Design review: a minibinder for a Butyrivibrio DUF4276 family protein

The target is a DUF4276 family protein from Butyrivibrio, possibly one domain of it.

Target sequence: MEIAVTGEGKTDYGMREYGCPTWKWGPIATYIRKVADKNDVSISLTPISREDISKIKIQRSMGSGLCGHGIPARKFTILMKLKGYDKGIFYCDADRESGAENTEVQARKRFEKVYKEVEDGLNVEGINAIPMIALRMIEAWIMGDKKAIEEALDIIIPDKLYPTNPELLWGDVHDPKSNYPKNYLTRMIASCDKRYKNYSTSMDDFCNIAEVTDIDTLRDTCRISFGKFCDDFDAL

Starting binder, 75 residues: NIEEMWKKIMKLLAKFEEAIAKGDTKEAKKIADELEDETDKLYDEIKKQGLLDKESMDFLEYIELKLASFRLNYN

Structure prediction before any mutation:
């Protein structure tokens, strides 16, 4: 099964390496591969860049009724057709509405809004593409399996420091002490081992963590977002 | 009137493909802009008359894919 994939940035879906024509995948490729392996499906992933998506101008016939993430999702389907892909995965974060911590009701509402936007954009005849939406950011999925972080970074994280529900983490990005998912993850790791005193997140660490993540644990922990992706993948 | 709009778009598409074949990028960009305008007008008129169907949407999609391919290579 050949699948076109796009994402929002280098820490989720990857980047082109400097001076190299090849694509360096981020952690979402590892997550997709693990879900496919669980379903006994052989896959091949091909990136469609947001740079190429940005070059597409949508006319009213293709863009009418779309809003938010639905517009880049529709552009993704156009590129899929041009490149000959009938199967795709559209990754994005459900990360808007910065501020205080969310309740489960607010987090679920945000996920459902973004999911509907993307689903509407992907609804094109001849295209079988699904949303892959992190609630609220990829860091929530990274924190979906405590043992995976511990193994990949060779640390022990006390249970009291670990988030009960990563999908509910949200806060002020500019406050290092807030529950903004990247800030939380950074602070948690830095507090567990002096080797990581000045820790900052990286795509390489996220890929290493994803590589050892138990996909069933992630699905159960991040049930709203990753669970929905797994359900949609089963029908792909 | 819709039929006349379709004919105009087909003529523009032929000129567009000719300009691309000649490597005349300036002319191709000009015609691409005209195609965008005329296909939006066609869509609006078909929708206004309640005549949207698979054939018309396939035609509009075909034009949009041609334009997208051009924009991807010559933006």
């Amino acid at each position: 099964m050949e699948i076109a994939v796009t994402g929002e940035g280098k820490t989720d879906y990857g980047m082109r390496e400097y001076g190299c024509p090849t694509w360096k995948w981020g952690p979402i490729a590892t997550y997709i591969r693990k879900v496919a392996d669980k379903n006994d499906v052989s896959i091949s992933l091909t990136p469609i860049s947001r740079e190429d998506i940005s070059k597409i101008k949508i006319q009213r016939s293709m863009g009418s009724g779309l809003c938010g993430h639905g517009i880049p999702a529709r552009k993704f389907t156009i590129l899929m057709k041009l490149k000959g892909y009938d199967k795709g995965i559209f990754y994005c974060d459900a990360d808007r509405e910065s501020g205080a911590e969310n309740t489960e009701v607010q987090a679920r509402k945000r996920f459902e809004k973004v999911y509907k936007e993307v689903e509407d954009g992907l609804n094109v005849e001849g295209i079988n593409a699904i949303p892959m939406i992190a609630l609220r950011m990829i860091e929530a999925w990274i924190m979906g399996d405590k043992k995976a972080i511990e193994e990949a970074l060779d640390i022990i994280i006390p249970d009291k420091l670990y988030p009960t529900n990563p999908e509910l983490l949200w806060g002020d990005v500019h406050d290092p002490k807030s529950n903004y998912p990247k800030n939380y993850l950074t602070r948690m790791i830095a507090s567990c081992d002096k080797r990581y005193k000045n820790y900052s997140t990286s795509m390489d660490d996220f890929c290493n963590i994803a590589e050892v993540t138990d996909i069933d644990t992630l699905r159960d922990t991040c049930r709203i977002s990753f669970g929905k992706f797994c359900d949609d993948f089963d029908a792909l | 009137n819709i039929e006349e709009m379709w004919k105009k778009i087909m003529k523009l598409l032929a000129k567009f493909e000719e300009a691309i074949a000649k490597g005349d990028t300036k002319e191709a960009k000009k015609i691409a802009d005209e195609l965008e305008d005329e296909t939006d007008k066609l869509y609006d008129e078909i929708k206004k008359q309640g005549l949207l169907d698979k054939e018309s949407m396939d035609f509009l999609e075909y034009i949009e894919l041609k334009l997208a391919s051009f924009r991807l290579n010559y933006n």

The target's site comprises Asp52, Lys55, Arg60, Ser61, Met62, Ile78, Leu79, Lys81 and Leu82 in helices, and Ile56, Lys57, Ile58, Gln59, Ser64 and Glu125 in loops. The binder faces it with helices 2 and 3. All structures and outcomes here come from computation, not experiment. Every mutation is made in the binder, on the baseline, meaning the best design so far.

1. The first trial is p.Ile63Val, in helix 3, where the isoleucine has no steady target contact. Should it be adopted, the target is predicted to be held more tightly. Valine makes no steady contact either, so the contacts do not explain the gain. The mutation joins the baseline.

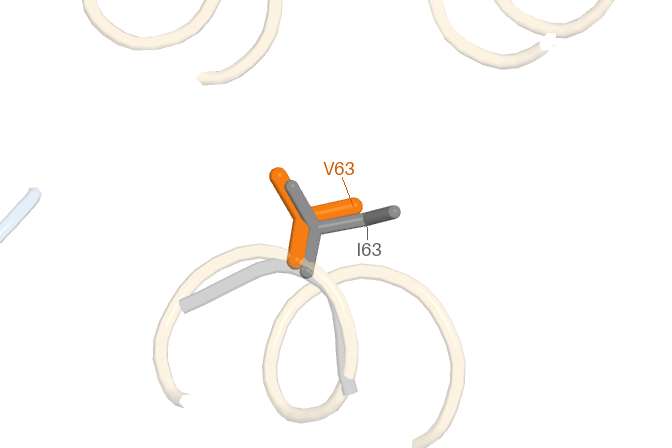
Close-up of p.Ile63Val, with the old side chain gray and the new one orange; target residues, blue elsewhere, are too distant to be drawn. Throughout, dashed lines are the polar contacts of just the one model drawn; only those that persist from model to model count as bonds in the text.

2. Binder Leu60, in helix 3, rests against target Ser61. p.Leu60Lys — predicted call: far worse. No reliable complex is modelled. A positive charge may be unwelcome so near target Arg60, and the leucine's packing may be missed. The baseline stands.

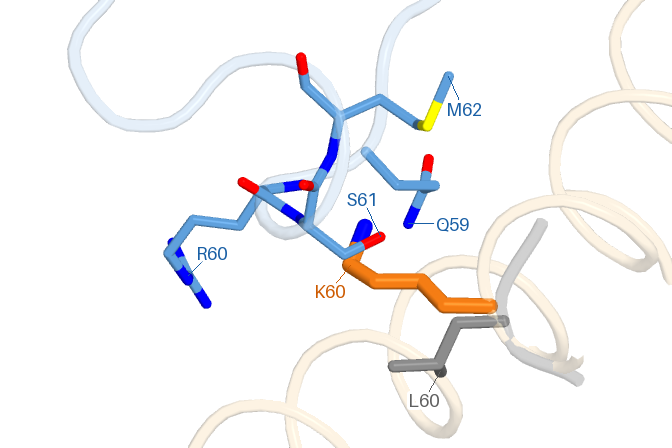
p.Leu60Lys overlaid on the baseline's pose, with target Gln59, Arg60, Ser61 and Met62.

3. This trial is p.Glu36Lys + p.Asp44Glu + p.Glu61Met + p.Glu64Asp. In helix 2, Glu36 and Asp44 form salt bridges with target Lys57 and Arg60, respectively. In helix 3, Glu61 pairs with target Lys81, while Glu64 lies against target Ile58, Gln59, Met62 and Ile78 and hydrogen-bonds to the Gln59 backbone. What the set does to predicted binding is weaken it greatly, leaving no credible pose. Removing acids opposite lysines and shortening residue 64 are plausible causes, but cannot be separated. The set is dropped.

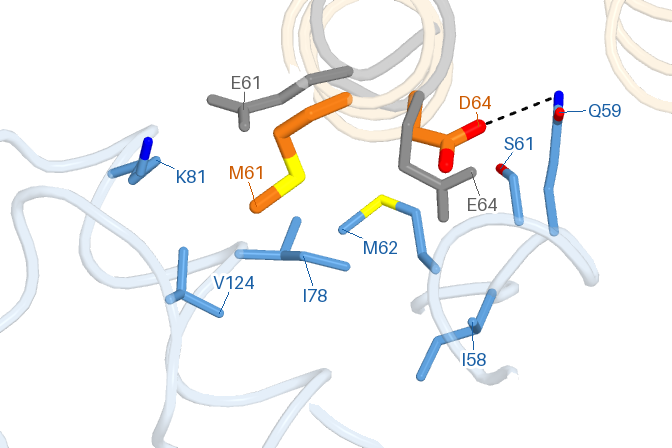
p.Glu64Asp and p.Glu61Met, with target residues including Gln59, Met62, Ile78 and Lys81.

4. Here p.Glu36Ile is examined, replacing the helix 2 acid that pairs with target Lys57 and bonds through its own backbone to target Gln59. Predicted binding is enhanced by it. Ile36 packs against Gln59, and binder Asp33 takes over the Lys57 salt bridge. Binder Thr39 and the Leu60 backbone also engage Gln59, while Tyr43, Lys54 and the Leu60 side chain lose contacts. A closer fit around Gln59 may outweigh those losses. The mutation is carried forward.

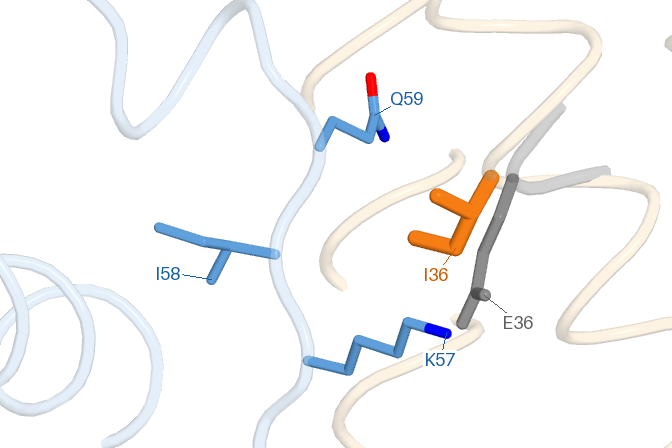
p.Glu36Ile, with target Lys57, Ile58 and Gln59.

5. Next comes p.Glu61Gln + p.Val63Lys + p.Glu64Val + p.Ser69Trp, all in helix 3. Glu61 pairs with target Lys81, Val63 grazes target Gln59, Glu64 hydrogen-bonds to Gln59, and Ser69 touches target Leu82. Should these be adopted, the target is expected to be held far more weakly. The model finds no dependable placement. The lost charge at 61, lost polar group at 64 and added bulk at 69 could each contribute. None is kept.

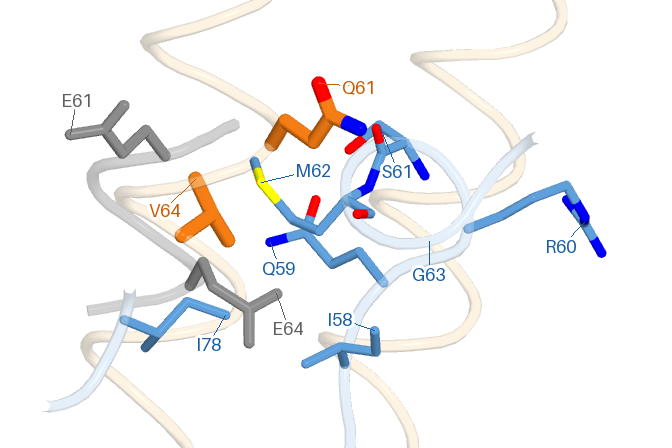
p.Glu64Val and p.Glu61Gln overlaid on the baseline's pose, with target residues including Ile58, Gln59, Met62 and Ile78.

6. In helix 2, Asp40 binds both the side chain and backbone of target Arg60, Tyr43 leans on target Ser61, and Lys47 brushes target Ser64. In helix 3, the Leu60 backbone bonds to target Gln59. p.Asp40Met + p.Tyr43Pro + p.Lys47Arg + p.Leu60Met — predicted call: much worse. No convincing complex emerges. Proline may disrupt helix 2, and a methionine side chain cannot replace Asp40's hydrogen bond, though neither is tested alone. The baseline is unchanged.

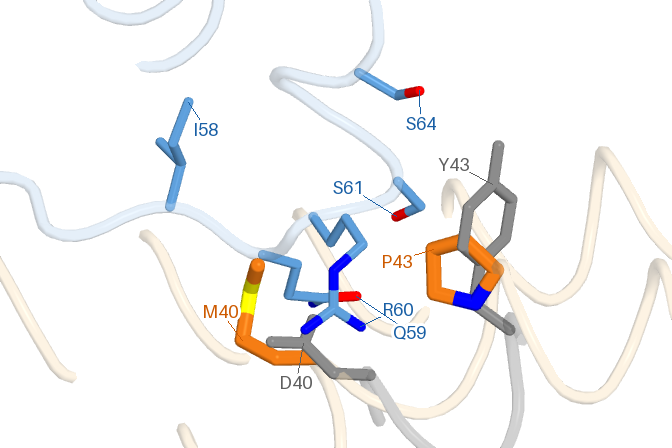
p.Asp40Met and p.Tyr43Pro overlaid on the baseline's pose, with target residues including Gln59, Arg60, Ser61 and Ser64.

7. The trial p.Lys54Arg + p.Leu60Met + p.Ala68Arg + p.Arg71Lys runs along helix 3. Lys54 only just reaches target Glu125, Leu60 bonds through its backbone to target Gln59, Ala68 lightly touches target Ile56, Ile78 and Leu82, and Arg71 lies against target Lys57. What these do to computed binding is weaken it sharply, and the pose becomes uncertain. A long, charged arginine facing hydrophobic residues at 68 is a likely, unproven culprit. The set is discarded.

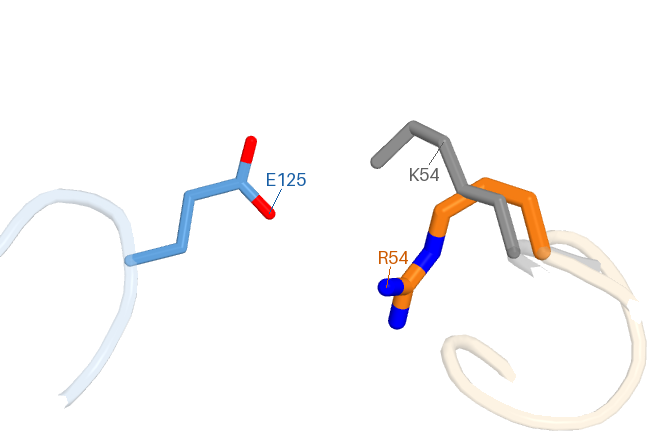
p.Lys54Arg overlaid on the baseline's pose, with target Glu125.

8. Here p.Glu61Asp is examined, shortening the helix 3 acid that both packs against and pairs with target Lys81. Predicted binding is greatly diminished by it. Asp61 keeps the salt bridge but loses the packing. Binder Asp40 gains contacts with target Gln59 and Ser61, while Thr39 and Leu60 release Gln59 and Asp44 releases target Arg60. Reach seems to matter here, since the shorter acid may pull the binder out of position. Glu61 stays.

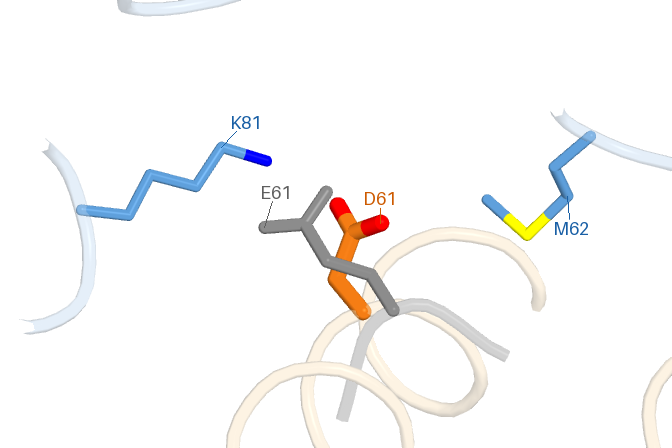
p.Glu61Asp, with target Met62 and Lys81.

9. The mutation p.Asp44Leu removes a helix 2 salt bridge with target Arg60. Should it be adopted, the target is predicted to be held about equally tightly. Leu44 packs against Arg60, as binder Tyr43 now does. Binder Lys54 regains its bridge to target Glu125, and Asp33 loses its own to target Lys57. Packing on arginine's long side chain apparently offsets the lost charge pair. The baseline keeps Asp44.

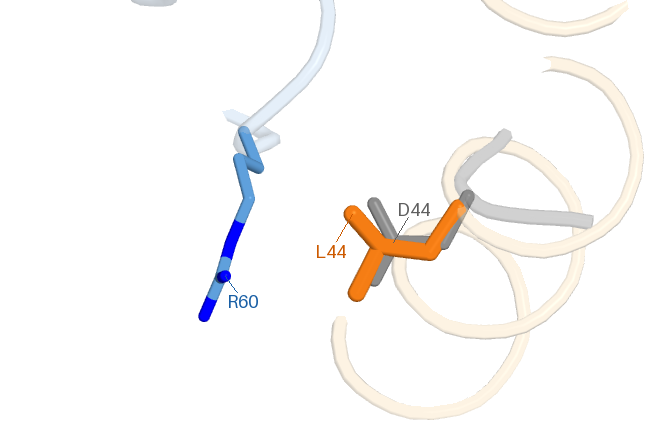
p.Asp44Leu, with target Arg60.

10. In helix 3, Met57 grazes target Ser61, Val63 grazes target Gln59, Glu64 packs and hydrogen-bonds around Gln59, and Arg71 meets target Lys57. p.Met57Tyr + p.Val63Gln + p.Glu64Leu + p.Arg71Tyr — predicted call: far worse. Tyr57 reaches target Met62, Tyr71 covers target Ile56 and Lys57, and Gln63 finds no steady partner. Leu64 retains the glutamate's packing but none of its hydrogen bonds, and the Leu60 backbone also lets go of Gln59. Extra packing seemingly cannot replace these bonds, though no single mutation can be blamed. None is retained.

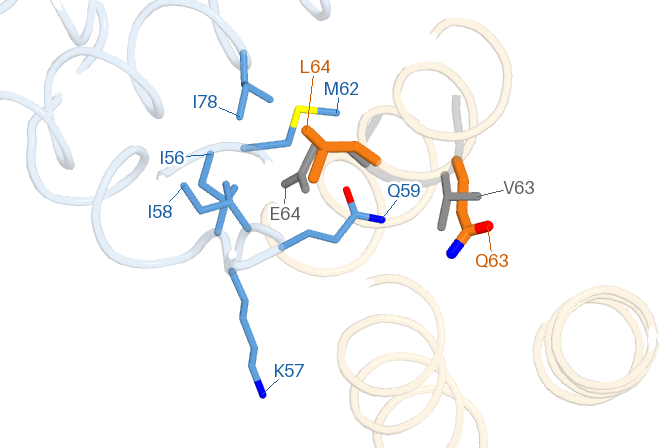
p.Glu64Leu and p.Val63Gln, with target Ile56, Lys57, Ile58, Gln59, Met62 and Ile78.

11. The mutation p.Asp40Asn neutralizes the helix 2 acid that pairs with target Arg60 and bonds to its backbone. What it does to predicted binding is leave it much as is. Asn40 loses the salt bridge but preserves the hydrogen bond and packing, while binder Tyr43 and Lys54 pick up target Arg60 and Glu125, respectively. The charge therefore looks dispensable when the bond survives. Asp40 remains in the baseline.

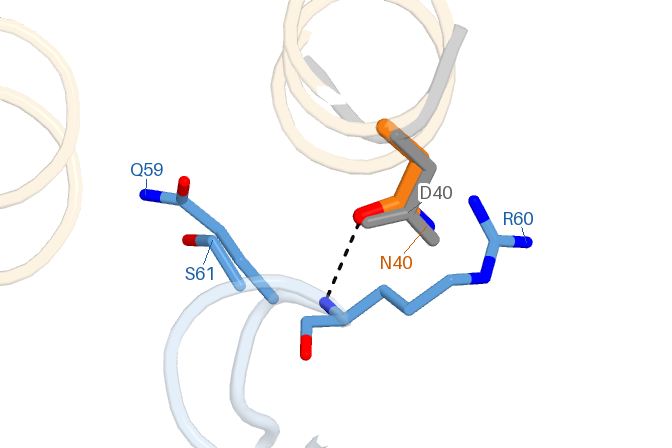
p.Asp40Asn, with target Gln59, Arg60 and Ser61.

12. Here p.Glu64Phe is examined. The helix 3 glutamate sits among target Ile58, Met62 and Ile78 and hydrogen-bonds to target Gln59. Modelled binding is severely diminished by the change. Phe64 extends the packing to target Ile56 but bonds to Gln59 only through its own backbone, and binder Glu61 no longer packs on target Lys81. Despite its hydrophobic lining, this spot appears to need a polar tip for the target's backbone. The mutation is set aside.

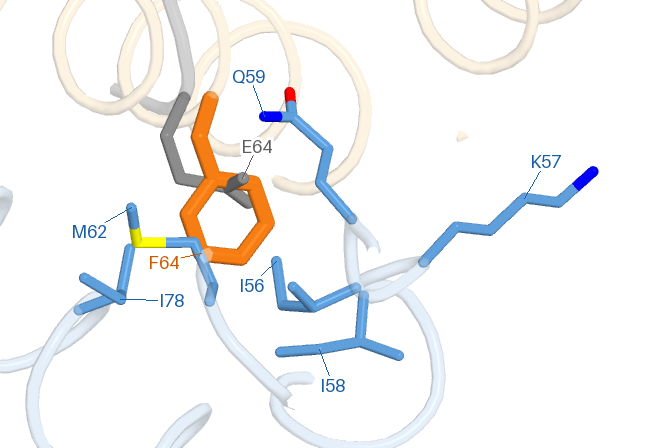
p.Glu64Phe, with target Ile56, Lys57, Ile58, Gln59, Met62 and Ile78.

13. This trial is p.Lys11Arg + p.Asp40Asn + p.Asp44Glu + p.Glu64Gln. Lys11, in helix 1, has no steady target contact, Asp40 and Asp44 pair with target Arg60, and Glu64 bonds to target Gln59. Should these be adopted, the target is expected to be held much more weakly. Arg11 still has no partner, Asn40 keeps its hydrogen bond without the salt bridge, and Glu44 pairs with Arg60. Gln64 bonds to the backbone of target Lys57 and Gln59 but no longer packs on Ile58. These contacts do not readily explain so large a loss. The baseline holds.

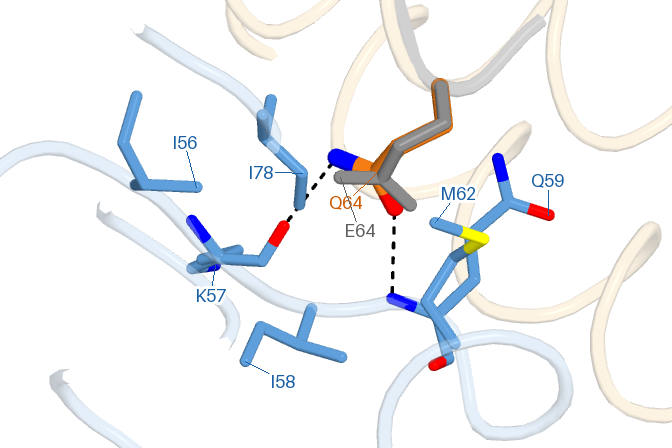
p.Glu64Gln, with target Ile56, Lys57, Ile58, Gln59, Met62 and Ile78.

14. Binder Glu64 tucks against target Ile58, Met62 and Ile78 while bonding to the Gln59 backbone. p.Glu64Arg — predicted call: far worse. No trustworthy pose results. Arginine is probably too long for the space, and its side chain cannot accept a hydrogen bond as glutamate's does. It is not carried forward.

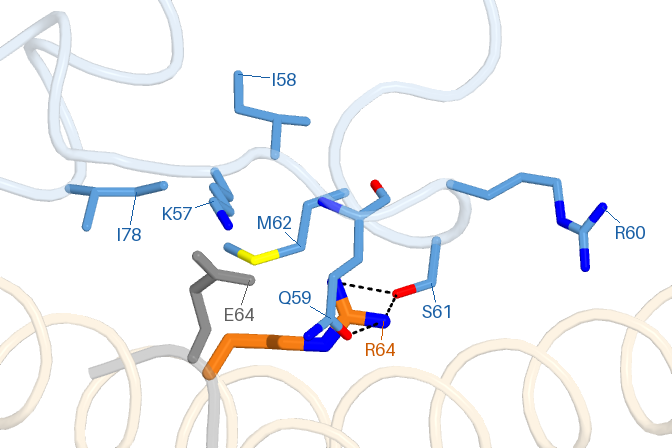
p.Glu64Arg, with target residues including Lys57, Ile58, Gln59, Met62 and Ile78.

15. This trial is p.Lys11Arg + p.Thr39Ala + p.Glu64Gln + p.Leu72Val. Lys11 has no steady target partner, Thr39 in helix 2 and Glu64 both meet target Gln59, and Leu72 in helix 3 touches target Asp52 and Leu79. What the set does to predicted binding is strengthen it. Arg11 remains unengaged, Ala39 still touches Gln59, and Val72 keeps only Asp52. Gln64 bonds to the backbone of target Lys57 and Gln59, as suits an amide that can both donate and accept. Binder Tyr43, Lys54 and Leu60 regain contacts. Since Arg11 and Gln64 also appear in trial 13, their effect seems to depend on the accompanying mutations, and none earns sole credit. All are kept.

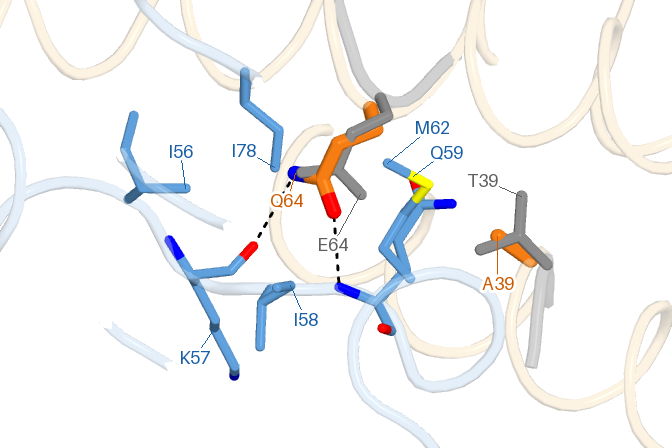
p.Glu64Gln and p.Thr39Ala, with target Ile56, Lys57, Ile58, Gln59, Met62 and Ile78.

The best design is p.Lys11Arg + p.Glu36Ile + p.Thr39Ala + p.Ile63Val + p.Glu64Gln + p.Leu72Val. It is predicted to bind far better than the start, with a confidently modelled interface.

Final binder: NIEEMWKKIMRLLAKFEEAIAKGDTKEAKKIADELIDEADKLYDEIKKQGLLDKESMDFLEYVQLKLASFRVNYN

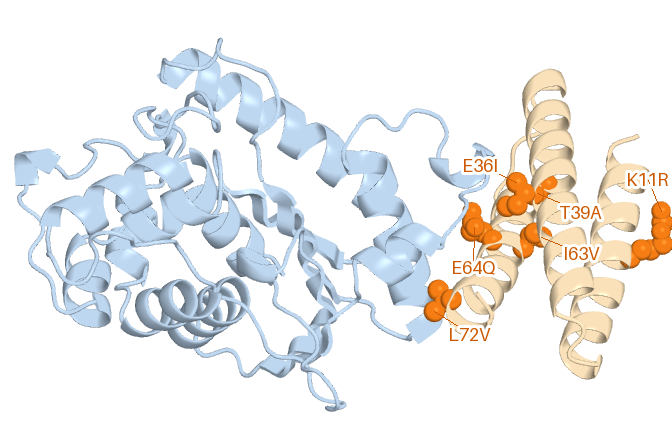
The whole final complex, target pale blue and binder pale orange, with side chains that differ from the start as orange spheres.

The predictions favor a binder that grips the target's Lys57 to Met62 stretch with helices 2 and 3. Binder position 64 is central and suits glutamate or, in some combinations, glutamine: long enough to pack against target Met62 and Ile78, with a polar tip for the target's backbone. Position 61 favors glutamate, whose length and charge both engage target Lys81, and position 60 favors leucine beside target Ser61. Around target Arg60, position 40 accepts aspartate or asparagine, and position 44 aspartate or leucine. Isoleucine is favored at 36 and valine at 63, while alanine at 39 and valine at 72 have support only in combination.

The predictions argue against phenylalanine or arginine at 64, aspartate at 61 and lysine at 60. Aspartate, valine or leucine at 64, proline at 43 and arginine at 68 are also suspect, though seen only alongside other mutations.